# Reading the interface between a minibinder and a thioesterase

An arginine stood out from an exposed strand of our target, a positive charge just along from a patch of valines and a proline. The target was 4-hydroxybenzoyl-CoA thioesterase from Pseudomonadota, and its partner was a 66-residue minibinder.

Here is the target: MAIEIDLAPAFHDCDPMQVVWHGHYFKYFEIARCALLQRHDYDYPQMSESGYLFPVVDARVKYIRPLRFAQPLKVQARITEWENRLKIEYEIRDAGSGEVLTRAHTIQVAVGIASGEMLYVCPPVLWERLGVQPA

And here is the starting binder: GGESEHRRIFKEIYNMFTKYVFKLAKRDGFELVEVHPYPNYTIFAFEETDPGGKWPPDFMAAKIPR

Predicted starting complex, target first:
Amino acid sequence: MAIEIDLAPAFHDCDPMQVVWHGHYFKYFEIARCALLQRHDYDYPQMSESGYLFPVVDARVKYIRPLRFAQPLKVQARITEWENRLKIEYEIRDAGSGEVLTRAHTIQVAVGIASGEMLYVCPPVLWERLGVQPA
Amino acid sequence: GGESEHRRIFKEIYNMFTKYVFKLAKRDGFELVEVHPYPNYTIFAFEETDPGGKWPPDFMAAKIPR
């Protein structure tokens, strides 16, 4: 339950020093997350069709080294928890050197659209689509 | 009708998760530094209050549907 994508920071992601502004990192994580969920046929449209929203309630980043304009990057996303929350861990590496530049995670919780209730146990449709079992 | 009730439930979901996120941030030593309202969601950005000599401070965010 992991993916790796290639990307490079765009000009508009960067400050005048050509360093990526810290807020644009979440865009890179979202790109990787969406690619990962699409491989499991459970991206946001499928979540909504199954009756759930999965808000991102906690996104945290460790900025190890800066990202720069046009730097070739490898962005990895890995689902590490799926029972009570959907936790995804991210790593950004320089594509050439393999140096780790960033570590991050996101946590999403499920809410039933019809009920309006937050779920403390993720819906079984999530586990089915990921091909996993609860502990 | 049904759309009015649906929109009310979505507003309740937004308010519930906003309160949850702010409570979580306070518990973990983060303070709100930015709010970015978009048509279909709001991004809340938080920064670590006391990084203990570490730089840059840790960063926390949430993206809540609206």

Every structure here was predicted by computer, and every outcome was calculated from the modelled interface rather than measured.

That arginine was Arg60. The binder's third strand paired with the strand carrying it, while the binder's first helix lay across the neighbouring hydrophobic patch. Each round made one or more substitutions in the baseline, the best binder up to that point.

## The first helix and the third strand

Round 1 combined L24P, F59Y and K63E. Binder Leu24 had rested on target Asp58, binder Phe59 on target His22, Phe26 and Tyr63, and binder Lys63 had formed a salt bridge with target Glu30. Predicted affinity decreased sharply, and the binder could not be placed reliably. Proline disrupts helices and two glutamates repel, but we could not separate the three effects.

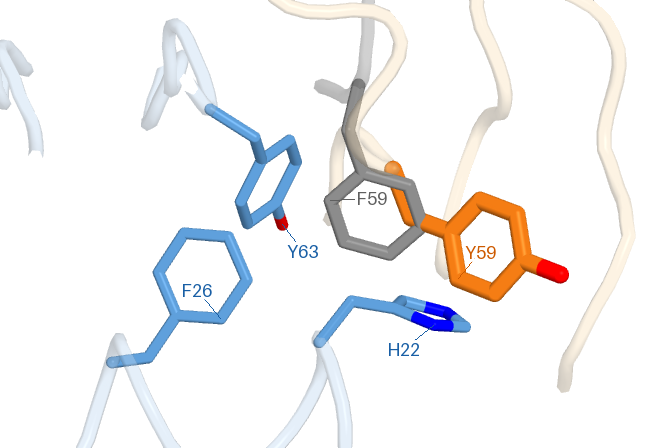
F59Y laid onto the baseline pose by target His22, Phe26 and Tyr63, with the old side chain gray, the new one orange and the target's residues blue. Only one of the repeated predictions is pictured each time, with dashes for its possible hydrogen bonds; the text counts only contacts that most of the models share.

Round 2 made D28E, lengthening the helix aspartate that formed a salt bridge with target Arg60. This was predicted to destabilize the complex greatly, leaving no dependable pose. Since the charge was unchanged, the pairing may have depended on the shorter side chain's geometry.

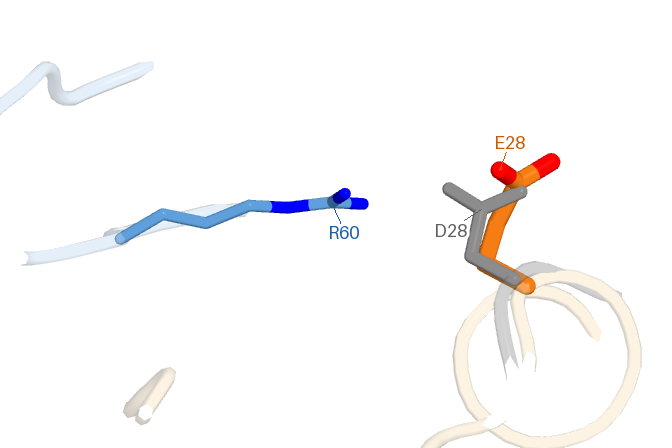
D28E laid onto the baseline pose beside target Arg60.

In round 3, F17Y added a hydroxyl to a ring nestled among target Pro55, Val57, Val109, Val111 and Met118. Predicted affinity was far lower, and the docking became uncertain. A buried hydroxyl needs a hydrogen-bond partner, which this greasy pocket probably could not supply.

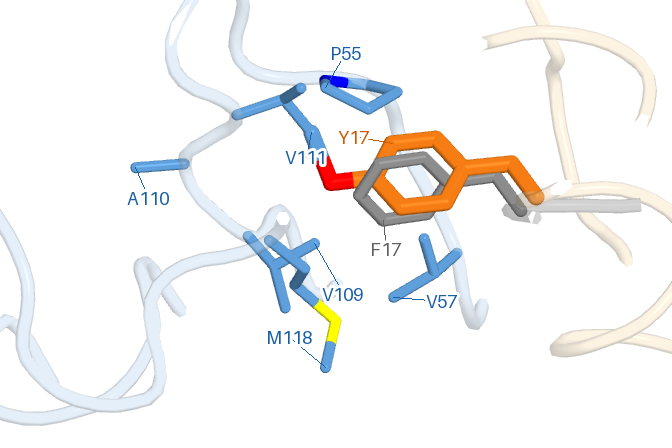
F17Y among target Pro55, Val57, Val109, Val111 and Met118.

Round 4 brought M16R, F59V and A61W. The methionine had touched target Met118, the phenylalanine the target's aromatic cluster of His22, Phe26 and Tyr63, and the alanine target Phe26. Predicted affinity decreased steeply, with no clear placement. Tryptophan may have been too large for an alanine's space, though it was not tested alone.

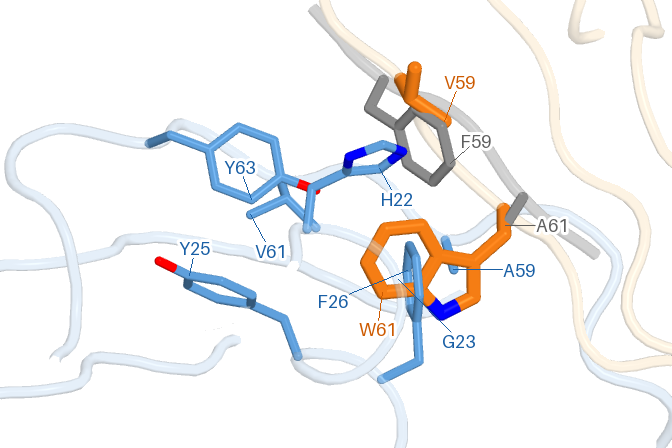
A61W and F59V laid onto the baseline pose near target His22, Phe26, Ala59 and Tyr63.

## The loop and the hydrophobic patch

Round 5 took us to the loop before the third strand, where D58V replaced a binder aspartate paired with target Lys62. Predicted affinity was much lower, and no trustworthy complex emerged. Valine cannot make that salt bridge, but it might instead have suited the loop's shape poorly; the cause stayed open.

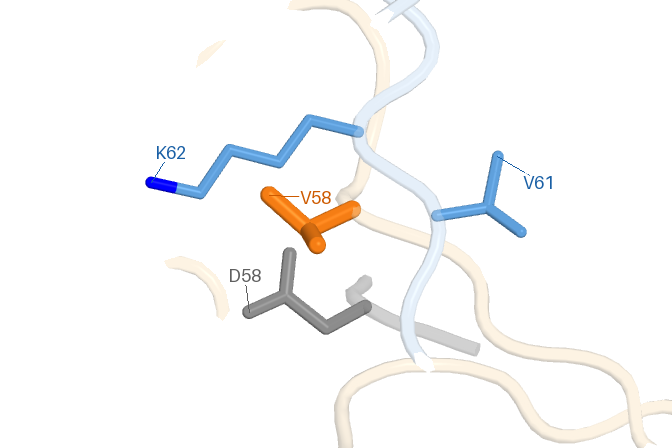
D58V beside target Val61 and Lys62.

Round 6 joined F17L, P51E and F59V. The binder's two phenylalanines had occupied the hydrophobic pocket and the aromatic cluster, while its Pro51 had no lasting target contact. The trio was predicted to destabilize the complex severely. Without a reliable pose, we could not assign the loss to any one substitution.

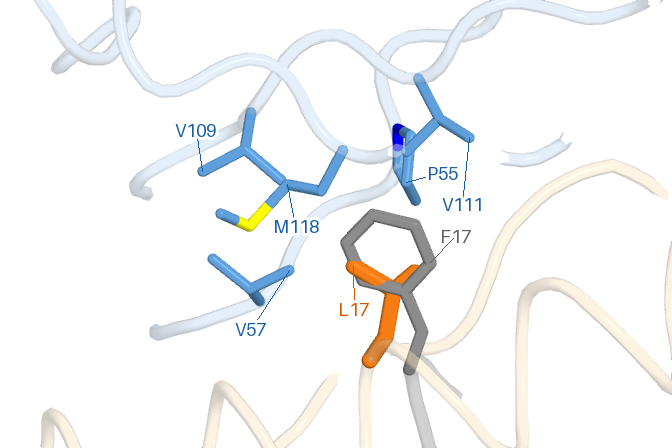
F17L among target Pro55, Val57, Val109, Val111 and Met118.

Round 7 made F10V, F17I and A62E. Binder Phe10 had leaned on target Leu53 and Ile113, binder Phe17 had filled the pocket, and binder Ala62 had met target Val57. Predicted affinity was far lower and the arrangement unresolved. Shrinking two hydrophobic side chains and setting a charge beside a valine could each have contributed.

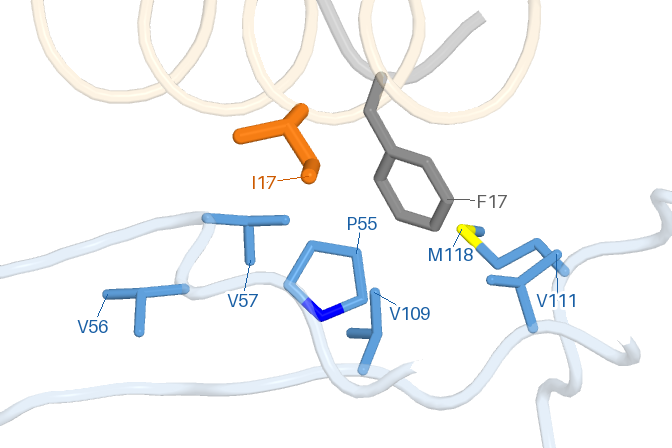
F17I laid onto the baseline pose near target Pro55, Val57, Val109 and Val111.

Round 8 tried Y20Q, at a helix tyrosine lying against target Val57. A large decrease in predicted affinity followed, and the binder's position became doubtful. Glutamine, flexible and polar, probably covered that valine less well than a broad ring had.

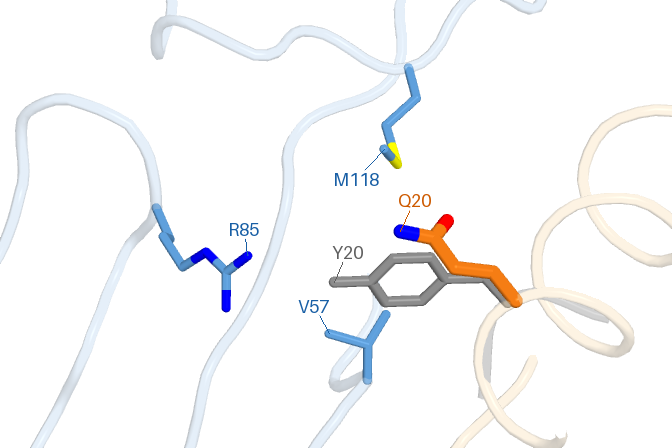
Y20Q laid onto the baseline pose near target Val57, Arg85 and Met118.

Round 9 returned to the binder aspartate paired with target Lys62 and reversed its charge with D58R. Predicted affinity increased greatly, and this became the baseline. The arginine held no steady target contact, but binder Met60 now also touched target Asp58. The strand may have settled differently, although the arginine's own contacts did not explain the gain.

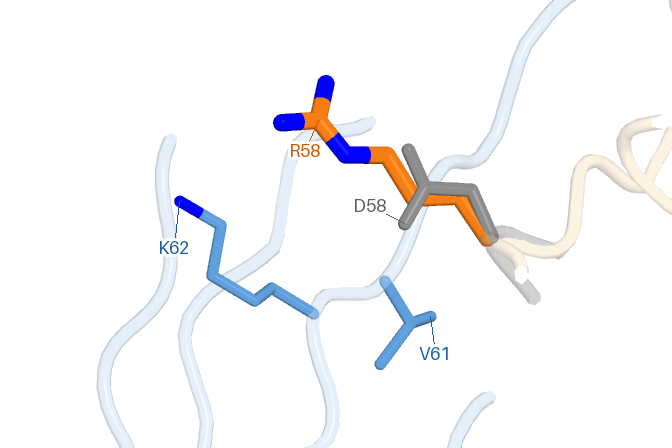
D58R beside target Val61 and Lys62.

## The strand beside the aromatic cluster

Round 10 combined R58D, F59I and A61T. The binder's arginine had no regular partner, its Phe59 touched target His22 and Tyr63, and its Ala61 sat against target Phe26. Predicted affinity was much lower, with no convincing pose. Undoing the previous gain might have mattered, as might branching at either strand position.

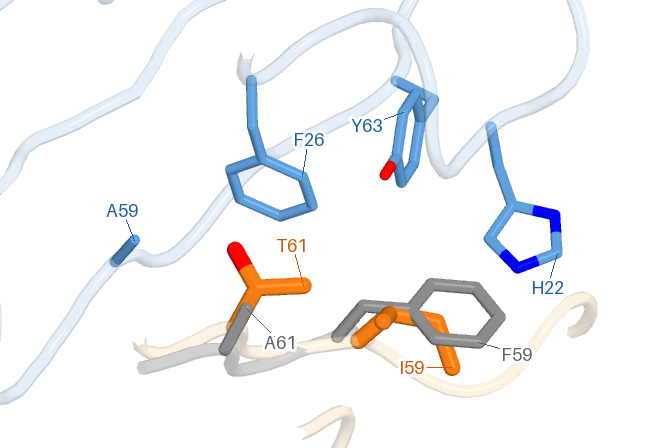
F59I and A61T laid onto the baseline pose by target His22, Phe26, Ala59 and Tyr63.

Round 11 made A61E alone. Besides touching target Phe26, this alanine shared a backbone hydrogen bond with target Ala59. The substitution was predicted to destabilize the complex strongly, and the binder found no definite seat. A larger, charged side chain probably fitted badly so close to the aromatic ring.

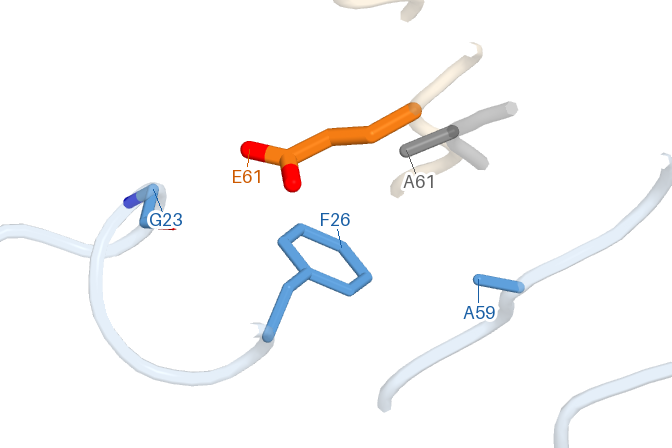
A61E laid onto the baseline pose near target Gly23, Phe26 and Ala59.

In round 12, F59D replaced the ring that touched target His22 and Tyr63. Predicted affinity decreased heavily, leaving no contacts we could trust. The likely cost was trading nonpolar packing for a carboxylate that prefers to be surrounded by water.

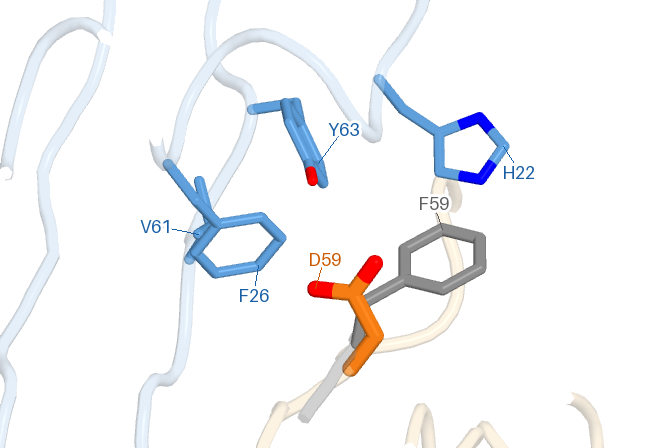
F59D laid onto the baseline pose among target His22, Phe26, Val61 and Tyr63.

## The pocket and its rim

Round 13 tested F17L by itself, at the ring contacting target Pro55, Val57, Val109, Val111 and Met118. Predicted affinity was higher, and the leucine was carried forward. It touched only target Pro55 and Val111, so a longer list of contacts was no guide here. Perhaps leucine kept the pocket nonpolar while letting the helix sit more comfortably.

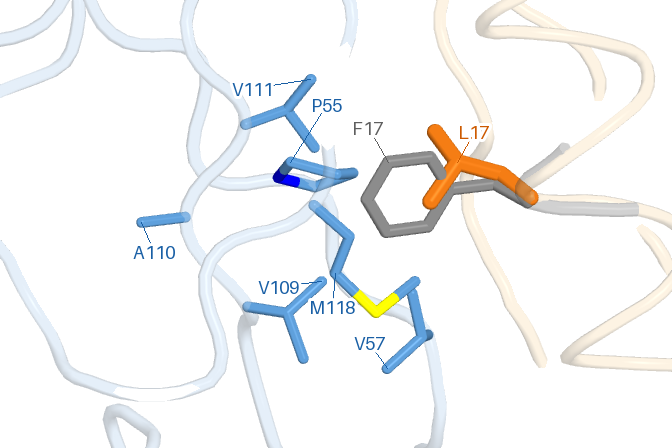
F17L surrounded by target Pro55, Val57, Val109, Val111 and Met118.

Round 14 brought I9R, E31K and F59D. Binder Ile9 had grazed target Ile113, Ala114 and Gly116, and binder Glu31 had no consistent partner. In this baseline, binder Phe59 met the whole aromatic cluster and made a backbone hydrogen bond to target Val61. Predicted affinity was far lower and the pose indeterminate. F59D could have sufficed, given round 12, but the other two were never isolated.

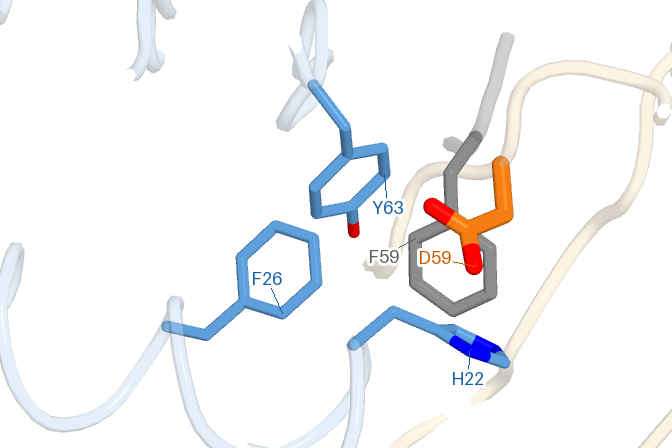
F59D laid onto the baseline pose by target His22, Phe26 and Tyr63.

## The loop and the neighbouring strands

Round 15 made R58P, where the binder's arginine only brushed target Val61. Predicted affinity was essentially unchanged, so the baseline stayed. Proline made no persistent target contact, suggesting that a positive charge was not required in this loop.

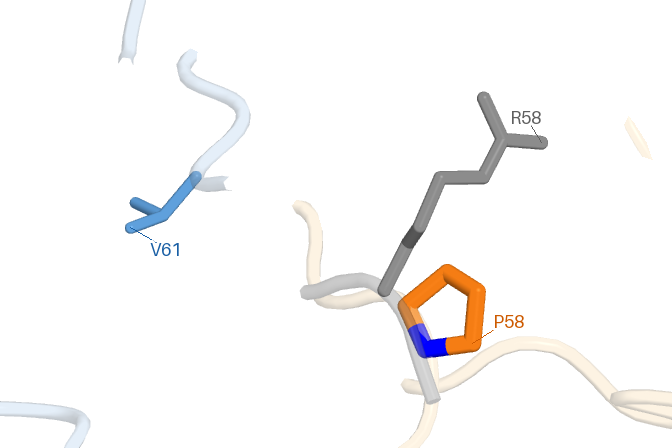
R58P next to target Val61.

Round 16 tried M60Y, at a methionine lying across target Asp58 and Arg60. Predicted affinity decreased sharply. The tyrosine kept both contacts and added a hydrogen bond to the backbone of target Val57, but binder Leu24 lost its contact with target Asp58. The rigid ring may have crowded the helix, costing more than the new bond returned.

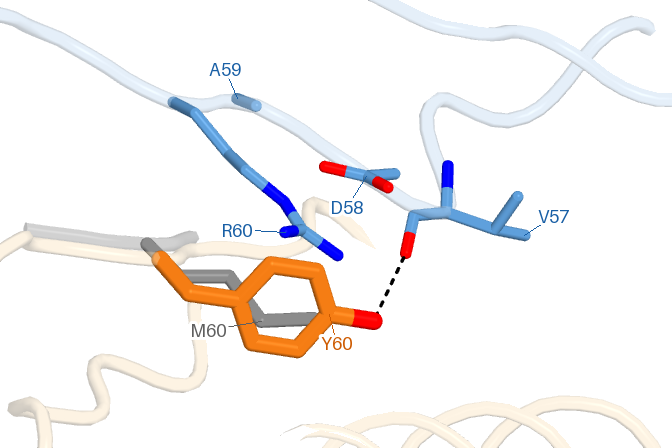
M60Y beside target Val57, Asp58, Ala59 and Arg60.

Round 17 combined G1S, A45V and R58D. Neither Gly1, at the binder's tip, nor Ala45, in its second strand, had steadily touched the target, and binder Arg58 had skimmed target Val61. Together they were predicted to stabilize the complex, and all three entered the baseline.

The serine stayed free, the valine lightly touched target His22, and the aspartate just reached target Val61. Binder Arg27 also no longer sat close to target Arg60, which may have eased repulsion. No single substitution could take the credit, and the contacts did not explain why aspartate was acceptable again.

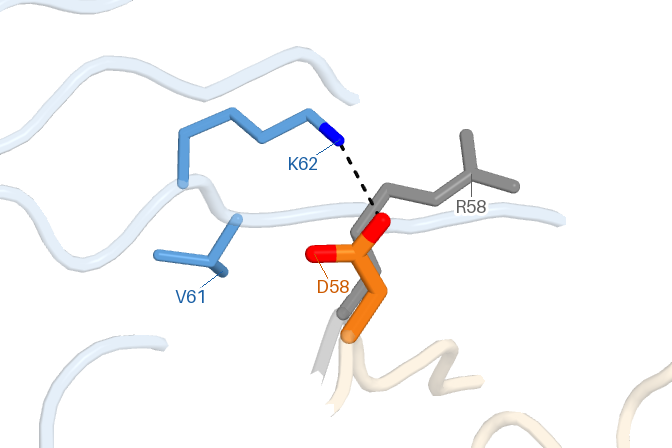
R58D near target Val61 and Lys62.

## Across the helix and sheet

Round 18 made L17V, H36Q and A62W. The leucine had rested on target Pro55 and Val111, the histidine had grazed target Trp21, and the alanine had touched target Val57. Predicted affinity was much lower, with no secure docking. Valine may have been too short for the pocket, or tryptophan too bulky for the paired strands.

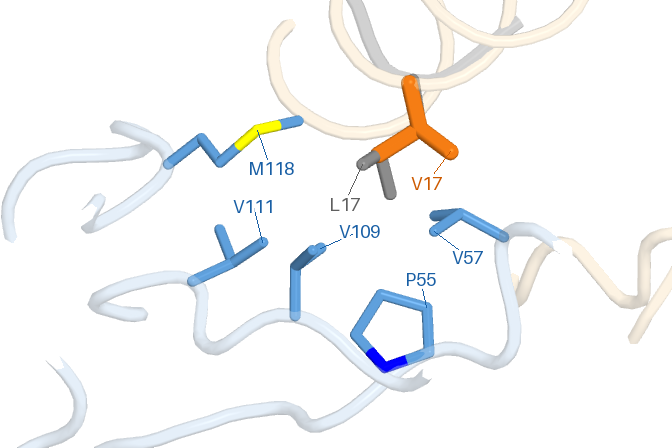
L17V laid onto the baseline pose among target Pro55, Val57, Val109 and Val111.

Round 19 tested F59V alone, at a ring that now touched only target His22. Predicted affinity stayed about level, and the baseline was retained. Valine contacted target His22, Phe26 and Tyr63 and made a backbone hydrogen bond with target Val61, while binder Pro56 reached target Tyr63. In this setting, a smaller nonpolar side chain apparently served as well as the ring.

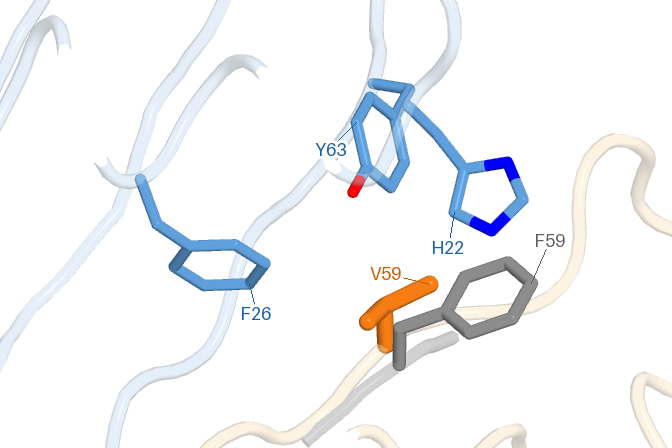
F59V among target His22, Phe26 and Tyr63.

## The whole interface

The best design came from round 17, with far higher predicted affinity than the start. It carried G1S, F17L and A45V, binder position 58 having returned to aspartate.

Here is its sequence: SGESEHRRIFKEIYNMLTKYVFKLAKRDGFELVEVHPYPNYTIFVFEETDPGGKWPPDFMAAKIPR

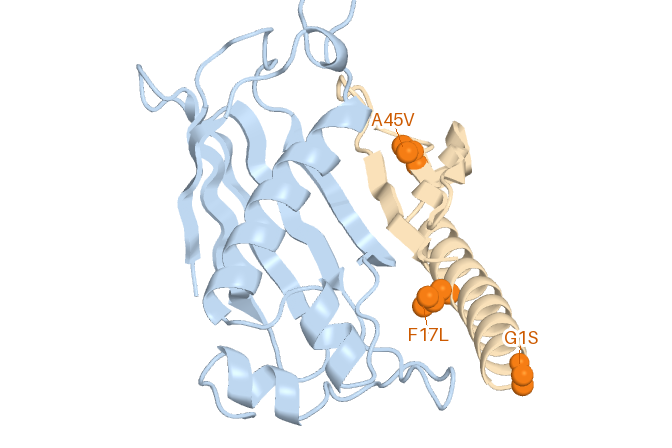
The final complex, with the target pale blue, the binder pale orange and the side chains that differ from the start as orange spheres.

So what did this target want? The predictions favored a hydrophobic helix face, with binder Phe10, Ile13, Met16, Leu17, Tyr20 and Val21 covering target Leu53, Pro55, Val57, Val111 and Met118. At binder position 17 they preferred leucine to phenylalanine and strongly disfavored tyrosine. They also preferred tyrosine to glutamine at 20, and aspartate to glutamate at 28, opposite target Arg60.

Along the third strand, the favored design had backbone hydrogen bonds from binder Ala61 and Lys63 to target Ala59 and Val56, with that lysine paired to target Glu30. It kept small alanines at binder positions 61 and 62, a flexible methionine at 60, and a nonpolar residue at 59, where valine did about as well as phenylalanine. Binder position 58 followed no simple rule of charge. The clearest things to avoid on this strand, according to the predictions, were an acid at 59 or 61, facing the target's aromatic cluster, and a tyrosine at 60.